Substitutions in a nanobody modelled against a penicillinase repressor

Target, the penicillinase repressor of Anaerobutyricum hallii: MTDSIIRLTKSEEKIMKMFWKQNGEPLTSSEVVEASPDRNWKASSVHLLLNSLLNKGVIEVRGFKRTAKNYARTFQPSLSKIESTYIILS

Starting nanobody (both chains are numbered sequentially): QVQLVESGGGLVQPGGSLRLSCAASGFTISNAVMGWYRQAPGKQRELVARFLSRDNTEYADSVKGRFTISGDNAKNTVYLQMNSLKPEDTAVYYCNALDFAGPSDDDYEEYWGQGTQVTVSS

Folding the sequences together gives this model.
């Protein structure tokens, strides 16, 4: 059993709470912005925040959706990581 | 450094099967759009299969129902299972990756493997 501690910023916490409100459905970055009307972070920061959460291992890329121009990653909580991780909200 | 190494090609008779592998190093395939392309002599390279997610795979019409793309994140490897092979499937098969490692989804790097020859002939 591997237990770890991960600290989230207030903005990261908001994003994780948003994912849990919608049962962790995979979302693109644009959909994360749309699903976060009460966000405490700027929409222009969404990629940086999602990449930070990816690097922390609390979310994962589930797959890709086609866009008009190319592809967009879809993100969801990493259930296996969450089951083995203590997440500290700040 | 990034590498895509294809294997599993060869000579097979019509109706046979082959499984192609593409082992990736230098990036994580879960953060990439992985695909297989093929090029027959005198023809343009064409998409064969693209893996967008476990629930979203795309195939050329000519291979639907016969070919299956899949990924193994633990082995960082993508596969192409090719069944019911026809002479028309004869081509060099290339692994392709669009790696979304940058700060936004507009920032990706494209990588190609060296190719593996598939020959369907009696």
């Amino acid at each position: 059993m591997t237990d770890s501690i991960i600290r989230l910023t207030k903005s990261e916490e908001k994003i994780m709470k948003m994912f849990w409100k919608q049962n962790g459905e995979p979302l693109t970055s644009s959909e994360v912005v749309e699903a976060s009307p009460d966000r405490n972070w700027k929409a222009s920061s969404v990629h940086l925040l999602l990449n930070s959460l990816l690097n922390k291992g609390v979310i994962e890329v589930r797959g890709f959706k086609r866009t008009a121009k190319n592809y967009a990653r879809t993100f969801q909580p990493s259930l296996s990581k969450i089951e083995s991780t203590y997440i500290i909200l700040s | 450094q990034v590498q895509l190494v294809e294997s599993g090609g060869g000579l097979v008779q019509p109706g046979g099967s082959l499984r192609l592998s593409c082992a990736a190093s230098g990036f994580t395939i879960s953060n990439a759009v992985m695909g297989w392309y093929r090029q027959a002599p005198g023809k343009q390279r064409e998409l064969v299969a693209r893996f967008l997610s476990r629930d979203n795979t795309e195939y050329a019409d000519s291979v639907k129902g016969r070919f299956t793309i899949s990924g193994d994140n633990a082995k960082n490897t993508v596969y192409l299972q090719m069944n019911s092979l026809k002479p028309e499937d004869t081509a060099v098969y290339y692994c392709n990756a669009l790696d979304f490692a940058g700060p936004s989804d507009d920032d990706y790097e494209e990588y190609w493997g060296q190719g593996t020859q598939v020959t369907v002939s009696s």

All structures and effects reported here come from computational prediction, not from measurement.

1. V33W in CDR1 greatly reduces predicted binding relative to the starting design. The original valine packs against target F64 and Y71, whereas the tryptophan design has no reliable pose. The indole is probably too bulky to fit against these two rings.

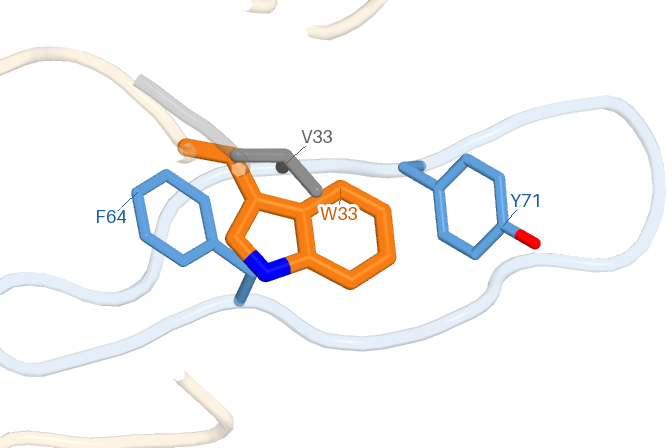
V33W near target F64 and Y71, with the old side chain in gray, the new one in orange and target residues in blue. The close-ups each come from a single predicted structure, whose polar contacts are dashed; the description keeps to bonds found in a majority of the models.

2. With D105R in CDR3, predicted binding is essentially unchanged. Arginine still lies against target H47 but gives up the aspartate's salt bridge to target R73, which therefore seems dispensable. Meanwhile, a hydrogen bond to target N70 is lost from binder Y108 and gained by the backbone of binder D106. The starting design is retained.

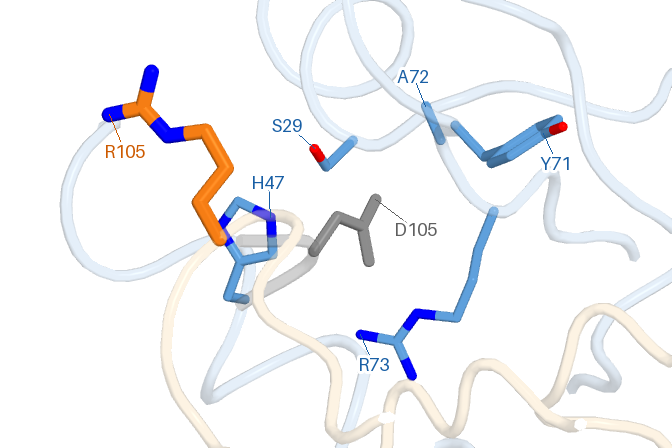
D105R with target S29, H47, Y71, A72 and R73.

3. R50Y/D105T sharply reduces predicted binding, and no dependable pose emerges. In CDR2, R50 normally packs on target Y71 and hydrogen-bonds to it, despite the nearby positive charge of target R66. Since position 105 tolerates arginine, R50Y is the likelier cause, but the pair does not separate the two.

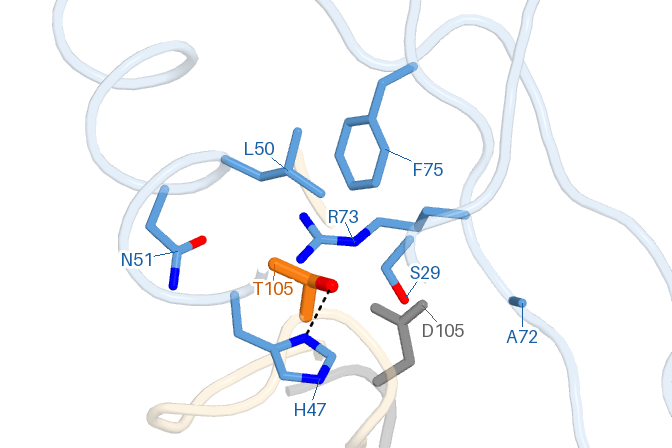
D105T with target S29, H47, L50, N51, A72, R73 and F75.

4. Predicted binding is reduced by N31D in CDR1. Asparagine hydrogen-bonds to target R73; aspartate might be expected to form a salt bridge there, but it only grazes target V61 and F64. The neutral amide appears better suited to this position.

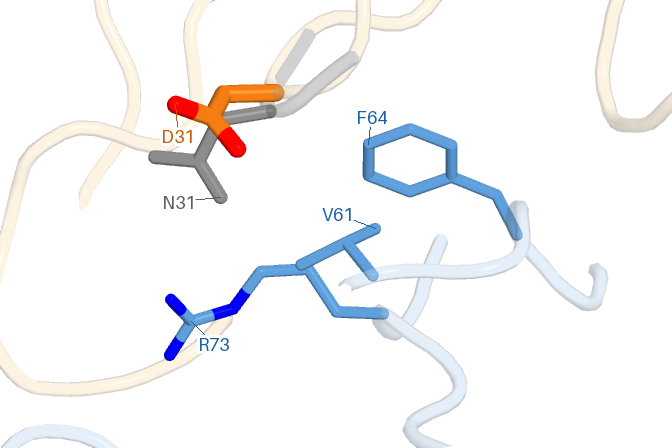
N31D with target V61, F64 and R73.

5. S53G in CDR2 improves predicted binding and gives the best design so far. Serine only brushes target R62, G63 and F64, and glycine stays lightly against the first two. Binder F100 gains packing on target N70, while binder Y108 loses its hydrogen bond to that residue. The local contacts do not explain the gain, although glycine may let the loop settle more easily.

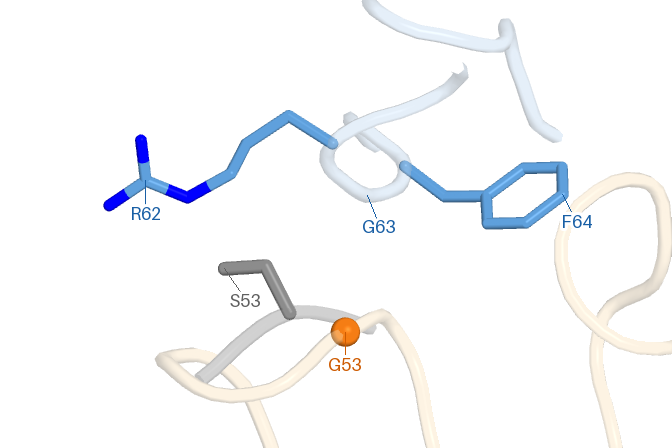
S53G with target R62, G63 and F64.

6. G53V/S104N, made on the S53G design, leaves predicted binding much reduced. Both original residues make only slight contact, G53 with target R62 and G63 and S104 with target H47, yet the model can no longer place the binder with confidence. A branched valine could strain or crowd the CDR2 turn, though S104N may contribute.

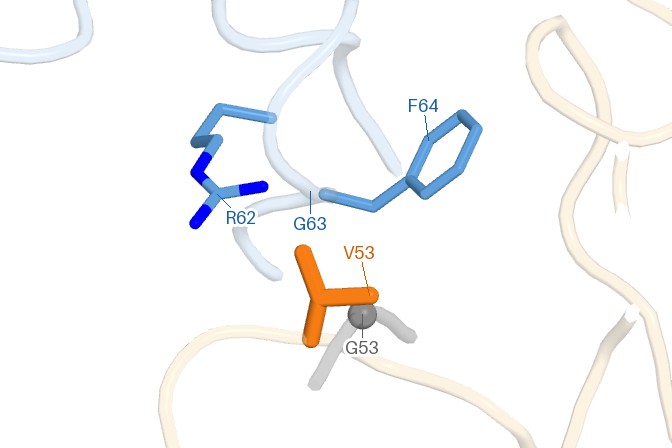
G53V with target R62, G63 and F64.

7. L52V/S104N reduces predicted binding. In CDR2, valine keeps leucine's packing on target F64 and Y71 but loses the backbone-to-backbone hydrogen bond with F64, and binder R50 loses its hold on Y71. N104, like serine, hardly meets target H47. These changes point toward position 52 without isolating it.

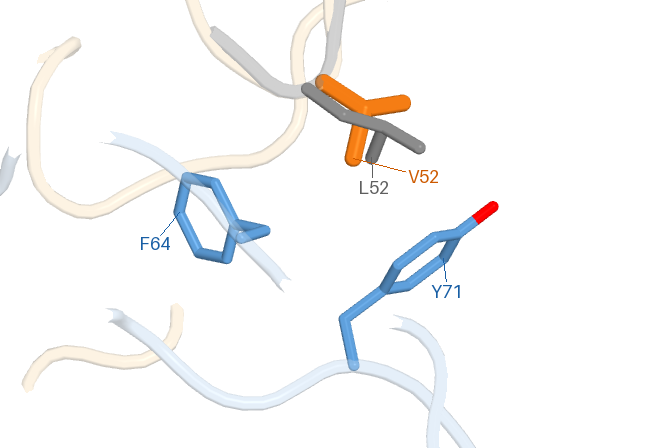
L52V with target F64 and Y71.

8. L52M alone also reduces predicted binding. Methionine preserves both the backbone bond to target F64 and the packing on F64 and Y71. The losses are in CDR3, where F100 leaves target N70 and D105 loses a hydrogen bond to target S29. Leucine's shape may help seat the whole binder, but the contacts at position 52 show no reason.

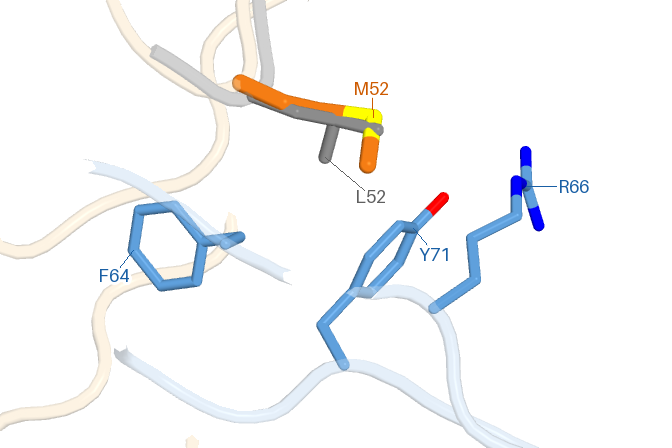
L52M with target F64, R66 and Y71.

9. G102T/P103Y in CDR3 leaves predicted binding about the same and is not kept. Threonine retains glycine's backbone hydrogen bond to target N51, and tyrosine makes a backbone bond to target H47, which proline scarcely reaches. Because these are main-chain contacts, the side chains may matter little.

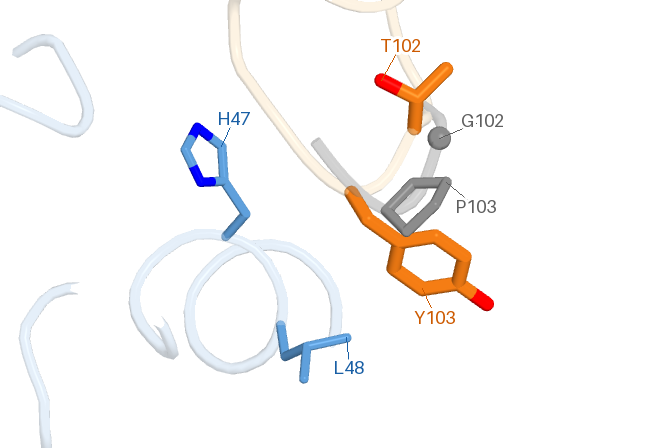
G102T/P103Y with target H47 and L48.

10. Predicted binding is unchanged by D106E in CDR3. Aspartate is in marginal contact with target K69, while glutamate bonds to target N70 through its backbone. The longer acidic side chain brings no evident benefit, so aspartate stays.

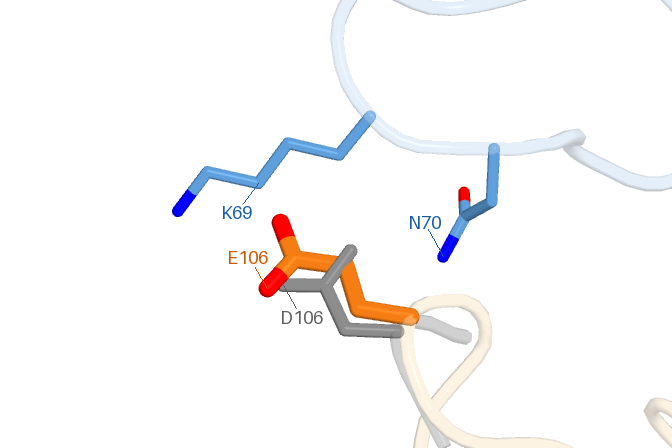
D106E with target K69 and N70.

11. G102K has no clear effect on predicted binding and is set aside. Position 102 loses its backbone hydrogen bond to target N51, but neighboring binder A101 takes it over. The loop seems able to absorb a long, charged side chain by rearranging.

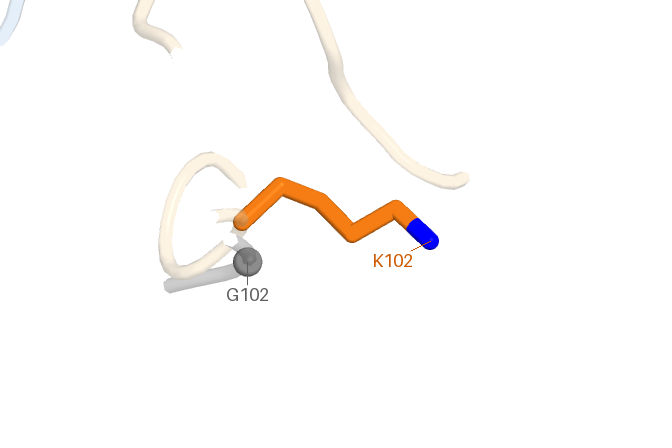
Close-up of G102K, with no target residue near enough to be drawn.

12. For E58G/D106P, predicted binding is greatly reduced. Glycine removes the salt bridge between E58 in CDR2 and target R66, with no stable contact in its place. Proline trades a light touch on target K69 for a backbone bond to N70, and binder F100 loses its packing on N70. E58 may be needed to offset the like charges of binder R50 and target R66, but a stiffer CDR3 could also be responsible.

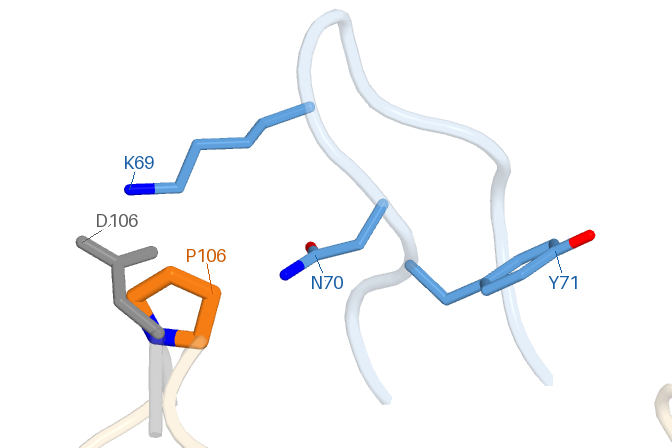
D106P with target K69, N70 and Y71.

13. F100L in CDR3 improves predicted binding, and the best design so far now carries S53G/F100L. Leucine keeps phenylalanine's packing on target F64, Y71 and R73 and its backbone bond to R73, but no longer reaches N70. Binder D106 gains packing on target K69, and binder L52 loses packing on F64. A smaller hydrophobic side chain may simply fit this site better.

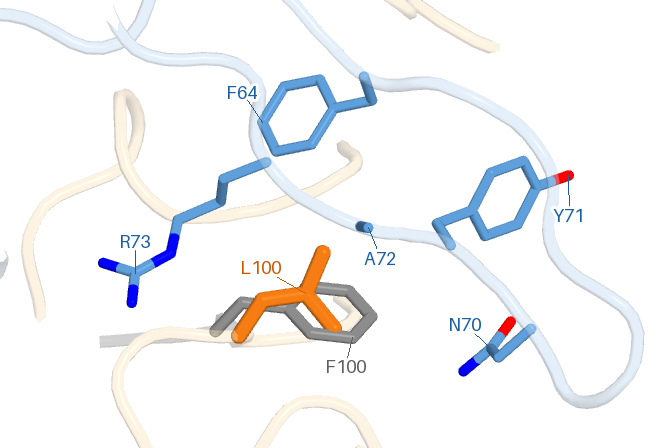
F100L with target F64, N70, Y71, A72 and R73.

14. L52N causes a large reduction in predicted binding. The backbone bond to target F64 survives, but leucine's packing on target Y71 does not, suggesting that a polar amide is a poor partner for this ring. Given design 8, hydrophobicity alone does not seem sufficient either.

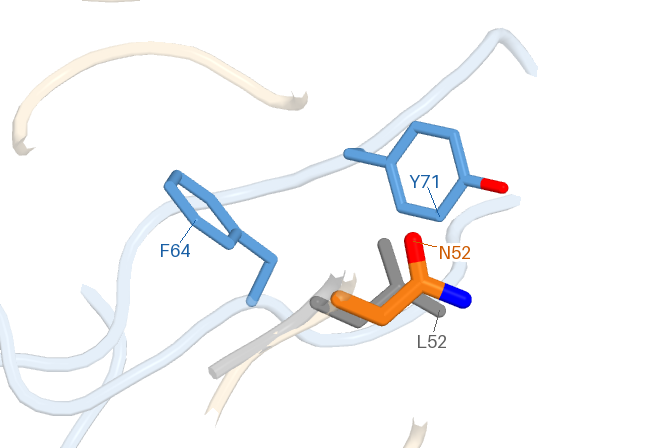
L52N with target F64 and Y71.

15. Predicted binding is improved by L98F/Y108V in CDR3, and both substitutions join the best design so far. F98 packs on target Y71 and V108 on target N70, as their predecessors do. Binder D105 loses a backbone bond to target H47, and binder D106 loses packing on target K69. Aromatic contact with Y71 could help, but the contacts do not explain the gain, and neither substitution is tested alone.

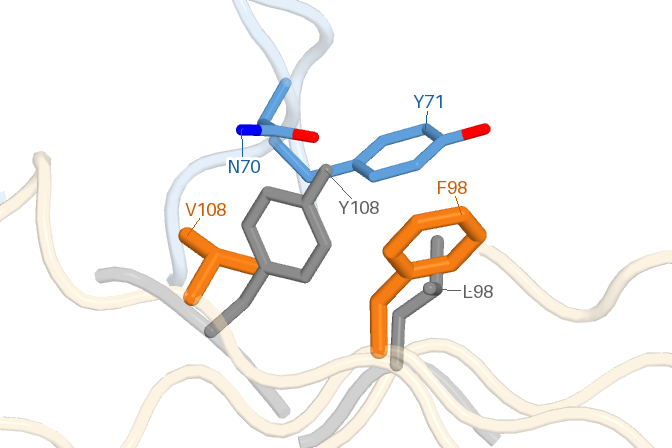
L98F/Y108V with target N70 and Y71.

16. S104Y in CDR3 reduces predicted binding. Where serine only skims target H47, tyrosine forms a backbone bond to it; binder D105 also gains packing on H47, and binder G102 a backbone bond to target N51. However, binder N31 loses packing on target R73, and D105 loses its hydrogen bond to target S29. These losses may outweigh the added contacts.

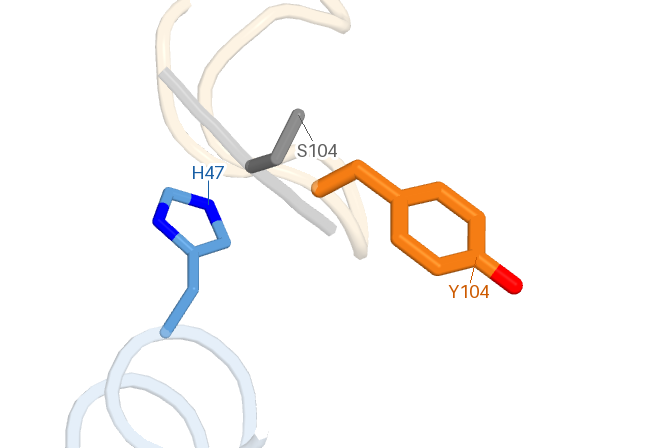
S104Y with target H47.

17. With A32V/D106K, predicted binding is strongly reduced. In CDR1, valine meets target F64 as lightly as alanine does, but adjacent N31 loses both its hydrogen bond and its packing with target R73. D106, which forms a salt bridge to target K69 in the best design so far, becomes a like-charged lysine with no lasting contact. Either disruption could account for the result.

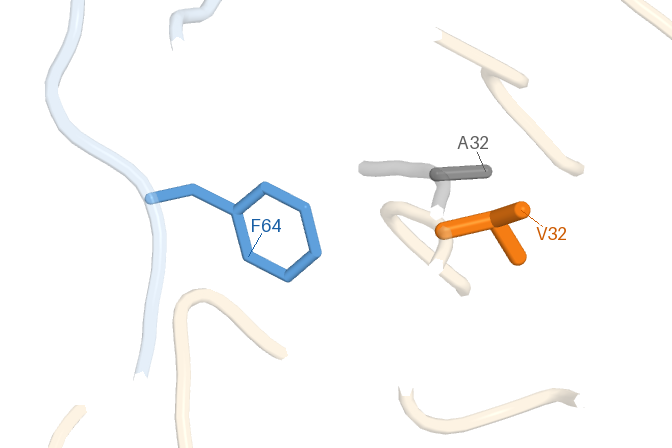
A32V with target F64.

18. S30G/L100N markedly reduces predicted binding and shifts the pose. Position 30 in CDR1 remains at the fringe of target V61 and F64. N100 hydrogen-bonds to the backbone of target Y71 and still packs on R73, but loses leucine's packing on F64, Y71 and A72 and its backbone bond to R73. Binder N31 also lets go of R73. Placing a polar group in a hydrophobic site is a plausible cause, though S30G is not excluded.

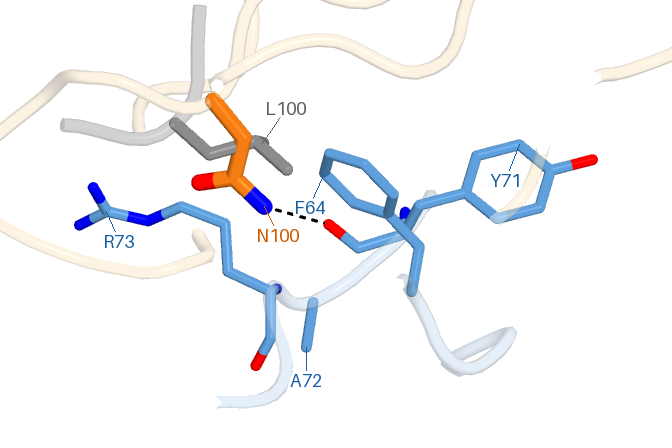
L100N with target F64, Y71, A72 and R73.

The best design overall is design 15, which carries S53G/L98F/F100L/Y108V. Its predicted binding is greatly improved over the start, and its interface is modelled with confidence.

Final sequence: QVQLVESGGGLVQPGGSLRLSCAASGFTISNAVMGWYRQAPGKQRELVARFLGRDNTEYADSVKGRFTISGDNAKNTVYLQMNSLKPEDTAVYYCNAFDLAGPSDDDVEEYWGQGTQVTVSS

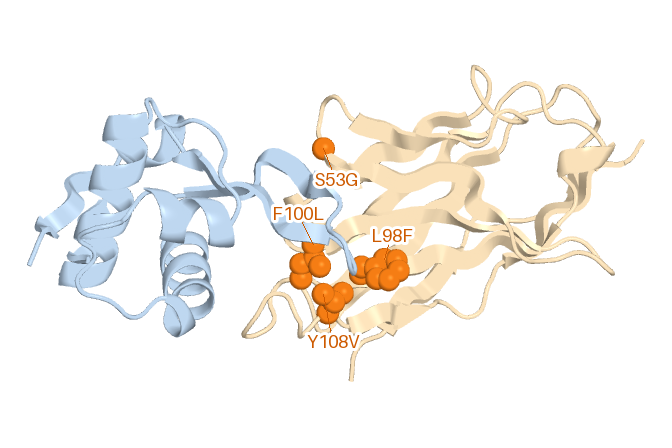
The final complex, with the target in pale blue, the binder in pale orange and side chains that differ from the start as orange spheres.

The predictions favor well-fitted hydrophobic side chains around target F64 and Y71: valine at binder position 33 and leucine at 52 and 100, with glycine at 53. F98 against Y71 and V108 against N70 are favored as a pair. Around this core, the preferred design keeps binder N31 on target R73 and binder R50 on Y71. It also forms salt bridges from binder R54, D55, E58 and D106 to target E60, R62, R66 and K69, respectively, although their individual value is not established.

Binder positions 102, 103 and 105, facing the target's helices, appear more tolerant. The predictions argue against tryptophan at 33, aspartate at 31, methionine or asparagine at 52 and tyrosine at 104. On the weaker evidence of paired substitutions, they also disfavor replacing R50 or E58, valine at 32, 52 or 53, asparagine at 100, and proline or lysine at 106.